Side-chain swaps in a minibinder against an eL8/eL30/eS12/Gadd45 domain protein

A phenylalanine, joined by a leucine and a methionine, gives a hydrophobic patch to an otherwise arginine-rich site on the target, a ribosomal protein eL8/eL30/eS12/Gadd45 domain-containing protein from a Clostridiaceae bacterium. All structures and binding effects described here are computed, not measured.

Target sequence: MTRQRQINRKVSSPEKAEPEAVWRMLGLAARAGRVLIGVEGVAKAVRRHKAQLVILAADAAADTAQKAKRLCQQAGVPIRQFGTKNEIGHWTGHTARAIAAVLDDGFGRRLTTLIDQIIEPAGKDRQMNNDVNTTLGG

Starting 93-residue binder: SPGPPITDKEIEELKNKPEVREVIADYGQLVIEGKASSRFFAEEFKKWLKEKGYTEPTPEKFIEFIFDLAKKYGFSKDDVLLLVEFFAVDLNQ

In silico complex, binder last:
Amino acid sequence: MTRQRQINRKVSSPEKAEPEAVWRMLGLAARAGRVLIGVEGVAKAVRRHKAQLVILAADAAADTAQKAKRLCQQAGVPIRQFGTKNEIGHWTGHTARAIAAVLDDGFGRRLTTLIDQIIEPAGKDRQMNNDVNTTLGG
Amino acid sequence: SPGPPITDKEIEELKNKPEVREVIADYGQLVIEGKASSRFFAEEFKKWLKEKGYTEPTPEKFIEFIFDLAKKYGFSKDDVLLLVEFFAVDLNQ
Repeated sequence: MTRQRQINRKVSSPEKAEPEAVWRMLGLAARAGRVLIGVEGVAKAVRRHKAQLVILAADAAADTAQKAKRLCQQAGVPIRQFGTKNEIGHWTGHTARAIAAVLDDGFGRRLTTLIDQIIEPAGKDRQMNNDVNTTLGG
Repeated sequence: SPGPPITDKEIEELKNKPEVREVIADYGQLVIEGKASSRFFAEEFKKWLKEKGYTEPTPEKFIEFIFDLAKKYGFSKDDVLLLVEFFAVDLNQ
């Protein structure tokens, strides 16, 4: 089996992502020790290119949110604003937290996709085959 | 955690579902080939192989590894099903 001969996988992806799917995946990553929380630790992980995704609470303080967004943009780390501080804390096994970093590329990509399916379904539906438009921001 | 840790009975039920076994095995092959998106499973599989005294990684050993990992980290049955979904999506990428 030197290469994958065929992929006959039946992917039972939901037509739309549910917020619970995001939280359960984040919790799984956290139990696996692949989630870091807290502003200082997350900033360090982003600068050191350990963070594969940063999740920022929608109710984070404005200065925290601005600093996190700028840092992630400069480091090329995906950042998404999703959920509340209470939800992030709850699903990672802590009290309320404004910010979390996902330290694994597989978990990070999956969480990004799930979040985007929740946040962008209308935009995605209107412009499904116009990926060129998504690259014009640069 | 949304549920209690997976039980041995639940593990046997999932192992008997060809769809579950095949997805885990196929992802295990990606891990062995260095093509999987998650470094976590590649790193943990290497550690597990060493702990078990295995010298040859195989998809069948990866199946054993995933259920051992689920017990180690206290994953529920629903967590394991979510992980299988994660593997299936990555295989489609």

That phenylalanine, target Phe107, meets binder Phe41 and Phe86. The binder's fifth helix lies against target Arg24, Met25, Leu28, Arg31 and Arg110, while binder residues 37 to 40 hydrogen-bond to the target from Asp104 to Gly106. Every swap is made in the binder, and each mutant is compared with the baseline, the best design so far.

The mutant Q29E, Y73R is a much better predicted binder and becomes the baseline. In the fourth helix, Tyr73 rests on target Arg31 and Ala32, whereas Arg73 hydrogen-bonds to the Ala32 backbone. This bond plausibly explains the gain, since position 29 has no lasting contact, though neither swap is tested alone.

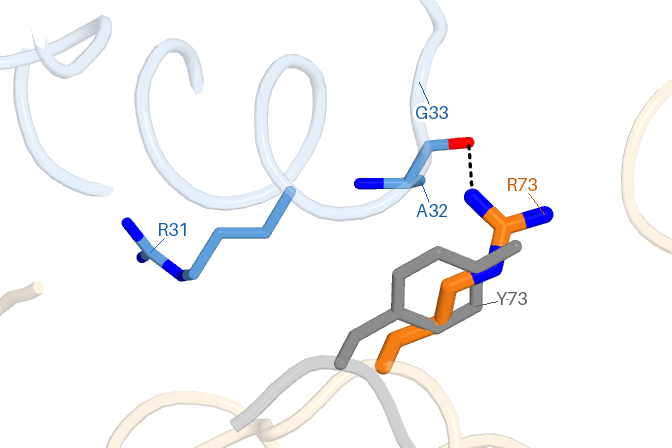
Y73R beside target Arg31 and Ala32, with the old side chain gray, the new one orange and target residues blue. Each close-up shows one of several predicted models, with close polar atoms joined by dashes; a bond that most other predictions lack is treated as absent in the text.

With E19Q and E85D, predicted binding is essentially unchanged, and the baseline stays. Asp85 forms a salt bridge with target Arg110, and Gln19 grazes target Asn8. The ion pair may only repay the cost of shedding water.

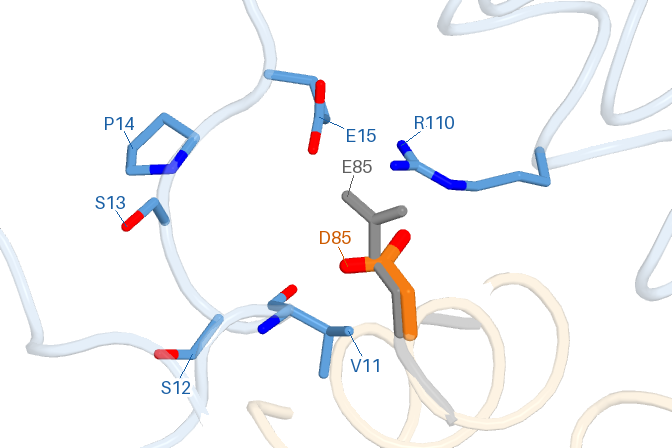
E85D near target Ser12 and Arg110.

Combining P2Y, E19K, E85M and A88V has a strongly negative predicted effect. Tyr2, in the N-terminal loop, trades proline's contact with target Arg31 for Arg24 and Trp91, while the other new residues find no steady partner. Binder Arg39 and Phe40 lose packing against target Asp105 and Asp104, which may contribute.

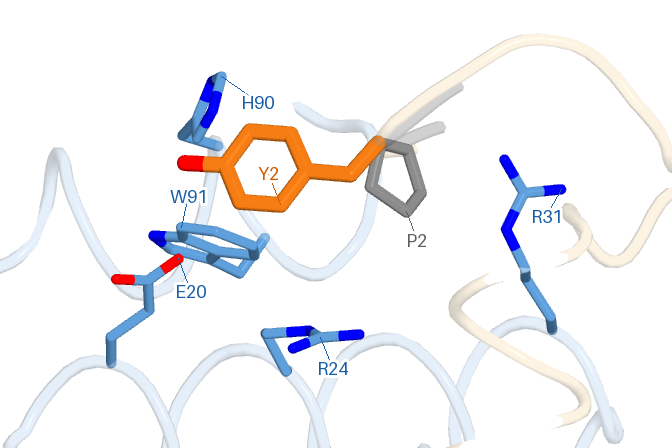
P2Y with target Arg24, Arg31 and Trp91.

The swaps S1H, D26N, F40E and L82D are expected to reduce affinity greatly. Phe40, in the third helix, covers target Ala32, Arg34 and Asp104, but Glu40 brings a like charge to that aspartate. Asp82 pairs with target Arg24 yet gives up Met25 and Leu28, and the binder shifts. Charge seems a poor substitute for this packing.

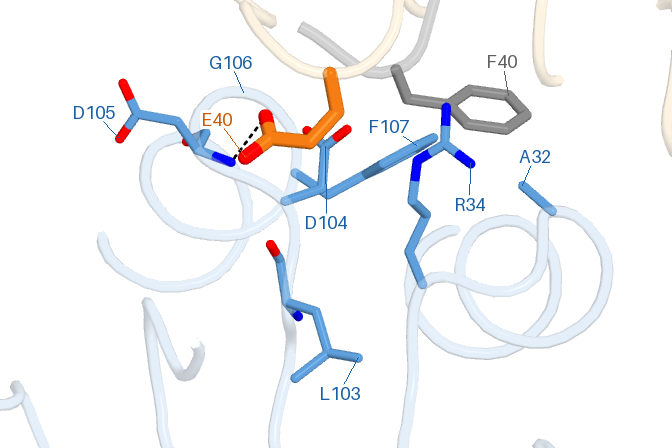
F40E among target Ala32, Arg34 and Asp104.

For K17D, L30A, R39K and V89E, predicted binding is weaker. Arg39 makes backbone hydrogen bonds to target Asp104 and Asp105 and a salt bridge with the latter, whereas Lys39 scarcely reaches either. Glu89 loses valine's packing on target Arg110 despite its complementary charge, and binder Ser37 loses its backbone bond to target Gly106.

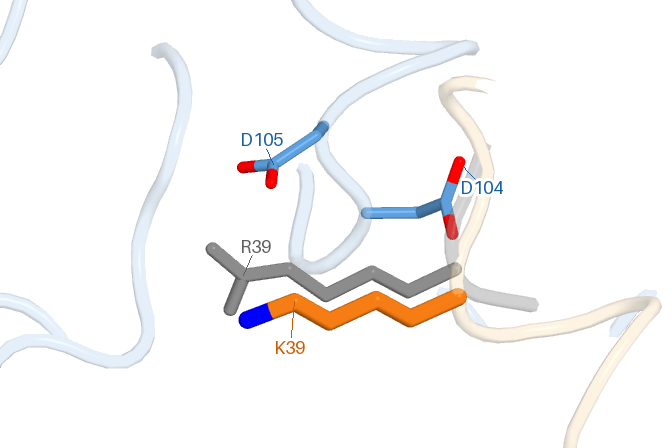
R39K opposite target Asp104 and Asp105.

The set K17D, A36G, R39K and D90A is expected to enhance affinity, and all four swaps enter the baseline. Here Lys39 keeps the backbone bonds and the packing on target Asp105, though not the salt bridge. The other positions have no steady target contact, so contacts leave the gain unexplained. Because K17D and R39K recur, the preceding loss more likely involves L30A or V89E.

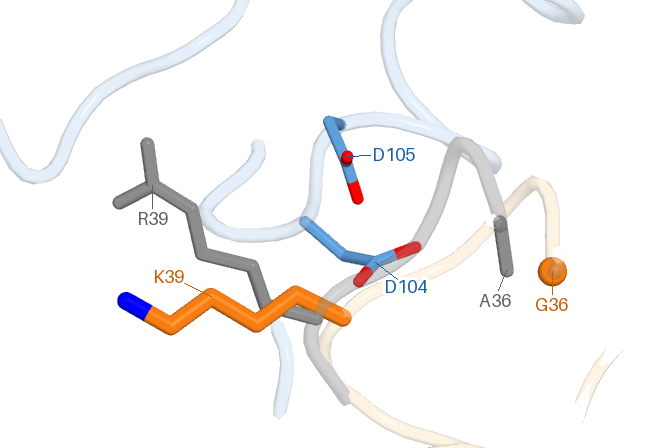
R39K and A36G with target Asp104 and Asp105.

Pairing S38T with L83R gives a far poorer predicted binder. In the baseline, Ser38 hydrogen-bonds to target Asp104 and Leu83 lies against target Leu28. The mutant cannot be placed reliably, so its contacts are unknown, although arginine would probably be ill suited to facing leucine in a positively charged site.

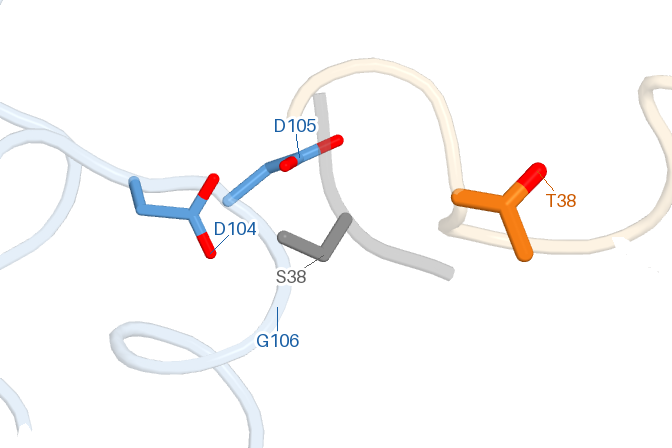
S38T, laid onto the baseline pose, near target Asp104, Asp105 and Gly106.

The predicted effect of L82F with A88W is negative. Phe82 keeps target Arg24 and Met25 but exchanges Leu28 for Ala21, and the binder moves, perhaps to accommodate the ring. Trp88, like the alanine before it, only brushes target Val11.

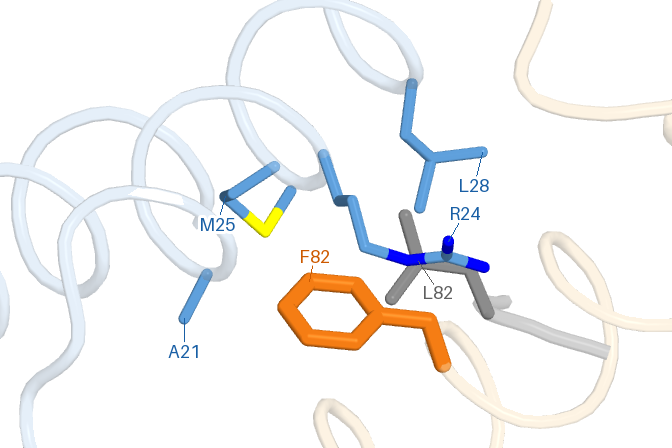
L82F against target Ala21, Arg24, Met25 and Leu28.

With P2D, F40L, L83W and A88L, predicted binding is much weaker. Asp2 leaves target Arg31, and Leu40 reaches target Phe107 but no longer packs against Ala32 or Asp104. Trp83 still meets target Leu28, and Leu88 picks up target Ile7. The pose changes, suggesting that shape matters as well as hydrophobicity.

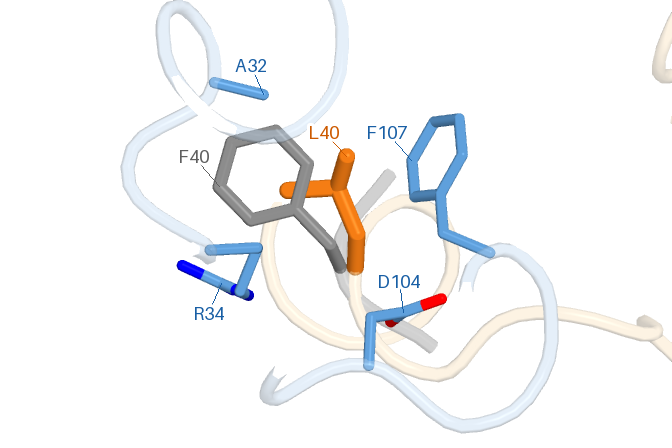
F40L with target Ala32, Arg34, Asp104 and Phe107.

Together, D26Y, F40G, F86Q and L91I are expected to reduce affinity sharply. Gly40 forfeits the ring's packing, and Gln86 hydrogen-bonds to the target's Gly106 backbone but loses Met25. Tyr26 and Ile91 both reach target Ile7, but these gains near the target's N terminus apparently cannot offset the loss of two aromatic rings.

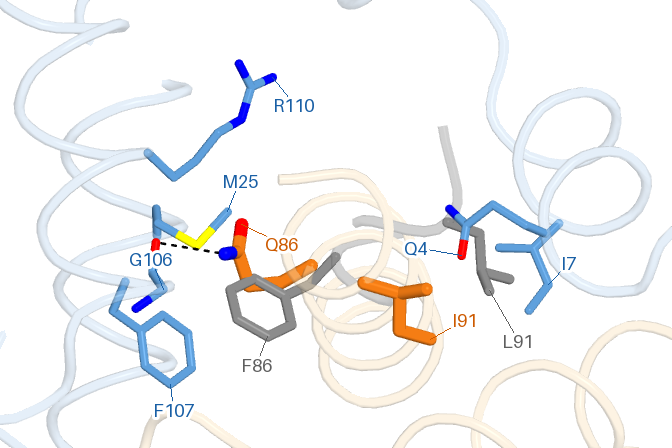
F86Q and L91I with target Ile7, Met25, Gly106 and Phe107.

The mutant E22N, S38R, L82V, F86H is a poorer predicted binder. Val82 and His86 keep their predecessors' partners, but Arg38 gives up serine's bond to target Asp104 and approaches the like charge of Arg109. The binder shifts and loses backbone bonds at Ser37 and Lys39, making S38R a reasonable suspect.

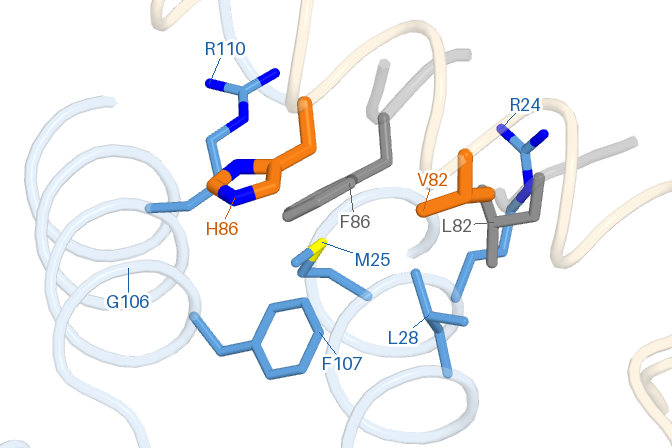
F86H and L82V against target Met25, Leu28, Phe107 and Arg110.

Introducing D79E, L82G, L83A and F86L has a large negative predicted effect. Glu79 preserves the salt bridge with target Arg31, but Gly82 and Ala83 hardly reach the hydrophobic patch, and Leu86 loses target Gly106 and Arg110. The fifth helix probably needs more bulk to cover this surface.

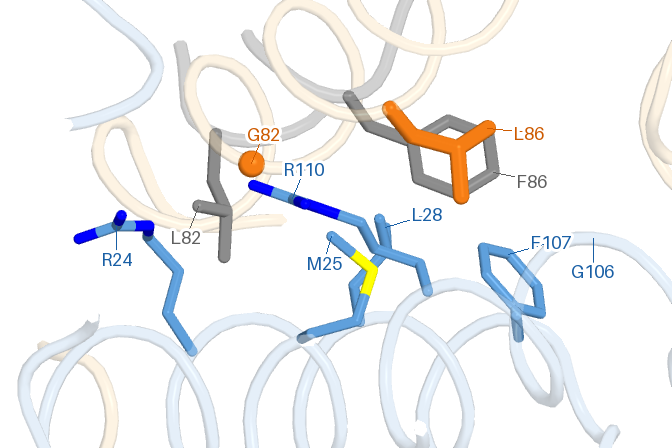
F86L and L82G with target Met25, Leu28, Phe107 and Arg110.

D26W with E85Q leaves predicted affinity about level, and neither is retained. Unlike the aspartate, Trp26 lies against target Arg3, Gln4 and Ile7, while position 85 stays marginal. Added contact with the target's N-terminal stretch again seems to be worth little.

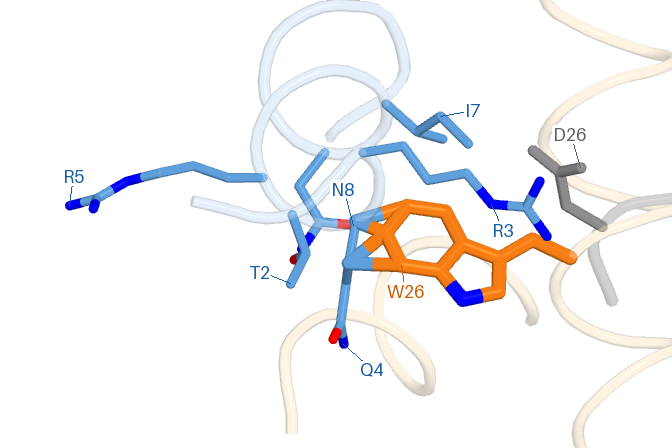
D26W beside target Arg3, Gln4 and Ile7.

For E29D, S38D, L83A and V89A, predicted binding is far weaker. Asp38 replaces a hydrogen bond to target Asp104 with likely repulsion, and the alanines at 83 and 89 only skim target Leu28 and Arg110, respectively. Both changes may contribute to the accompanying shift in pose.

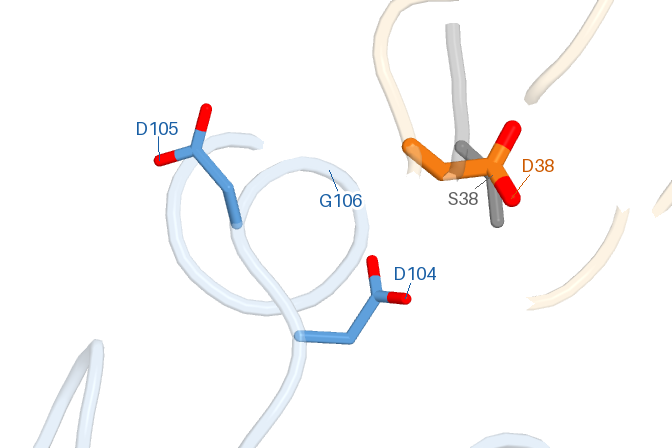
S38D near target Asp104, Asp105 and Gly106.

The swaps F75A, D79Q, L83V and N92E yield a much poorer predicted binder. Loop residue Phe75 covers target Leu28, Arg31 and Ala32, whereas Ala75 merely grazes Arg31. Gln79 hydrogen-bonds to that arginine in place of a salt bridge, Val83 still meets target Leu28, and Glu92 has no steady partner. A looser hold around target Arg31 is the likely cost.

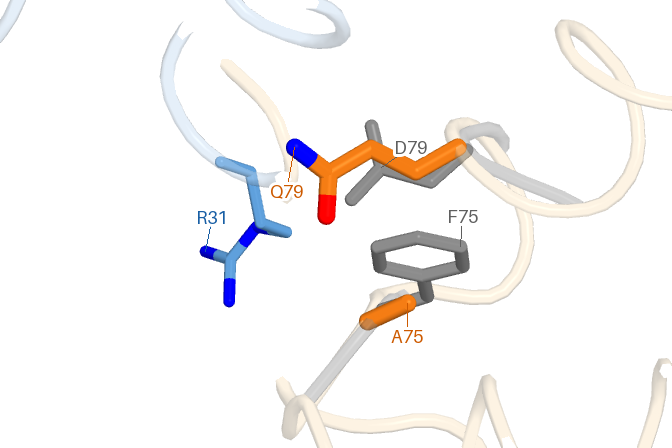
D79Q and F75A around target Arg31, with the old binder laid onto the new pose.

With S1T, F40T, F86M and L91H, the predicted effect is strongly negative. Met86 keeps the same partners, and Thr1 and His91 have none. Thr40 hydrogen-bonds to target Arg34 and Asp104 but uncovers Ala32, which also loses its bond from binder Arg73. Polar contacts appear not to replace the ring at position 40.

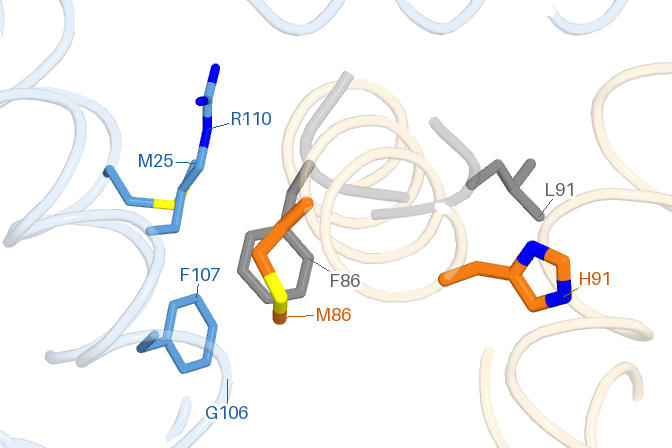
F86M and L91H, with target Met25, Gly106, Phe107 and Arg110.

The best design overall carries K17D, Q29E, A36G, R39K, Y73R and D90A. Its predicted binding is much stronger than that of the start, and its interface is modelled with confidence.

Final sequence: SPGPPITDKEIEELKNDPEVREVIADYGELVIEGKGSSKFFAEEFKKWLKEKGYTEPTPEKFIEFIFDLAKKRGFSKDDVLLLVEFFAVALNQ

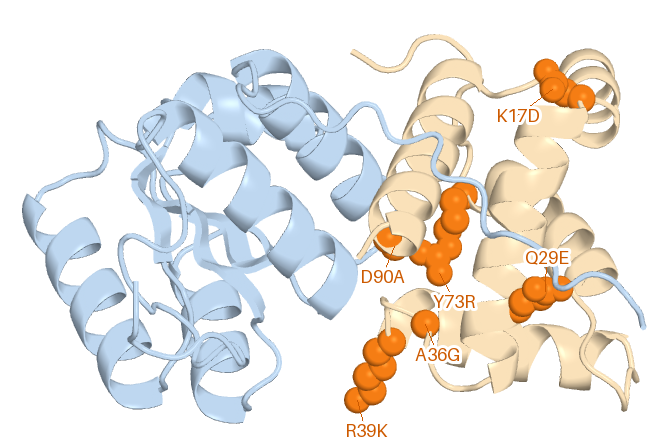
The final complex, with the target pale blue, the binder pale orange and side chains that differ from the start as orange spheres.

The predictions favor a fitted hydrophobic face on the binder: Phe75, Leu82 and Leu83 around target Leu28, Phe41 and Phe86 on target Phe107, Phe40 over target Ala32 and Arg34, and Val89 against target Arg110. Around it, they favor acidic Asp79 opposite target Arg31, Arg73 as a donor to the target's Ala32 backbone, and small, neutral Ser38 beside target Asp104, with the neighboring backbone bonds intact. Binder position 39 accepts lysine or arginine. Because the swaps come in groups, these individual preferences remain inferences. The predictions disfavor charging, shrinking or greatly enlarging the hydrophobic residues, and placing like charges near target Asp104 or Arg109, while extra contact with the target's N terminus brings no evident benefit.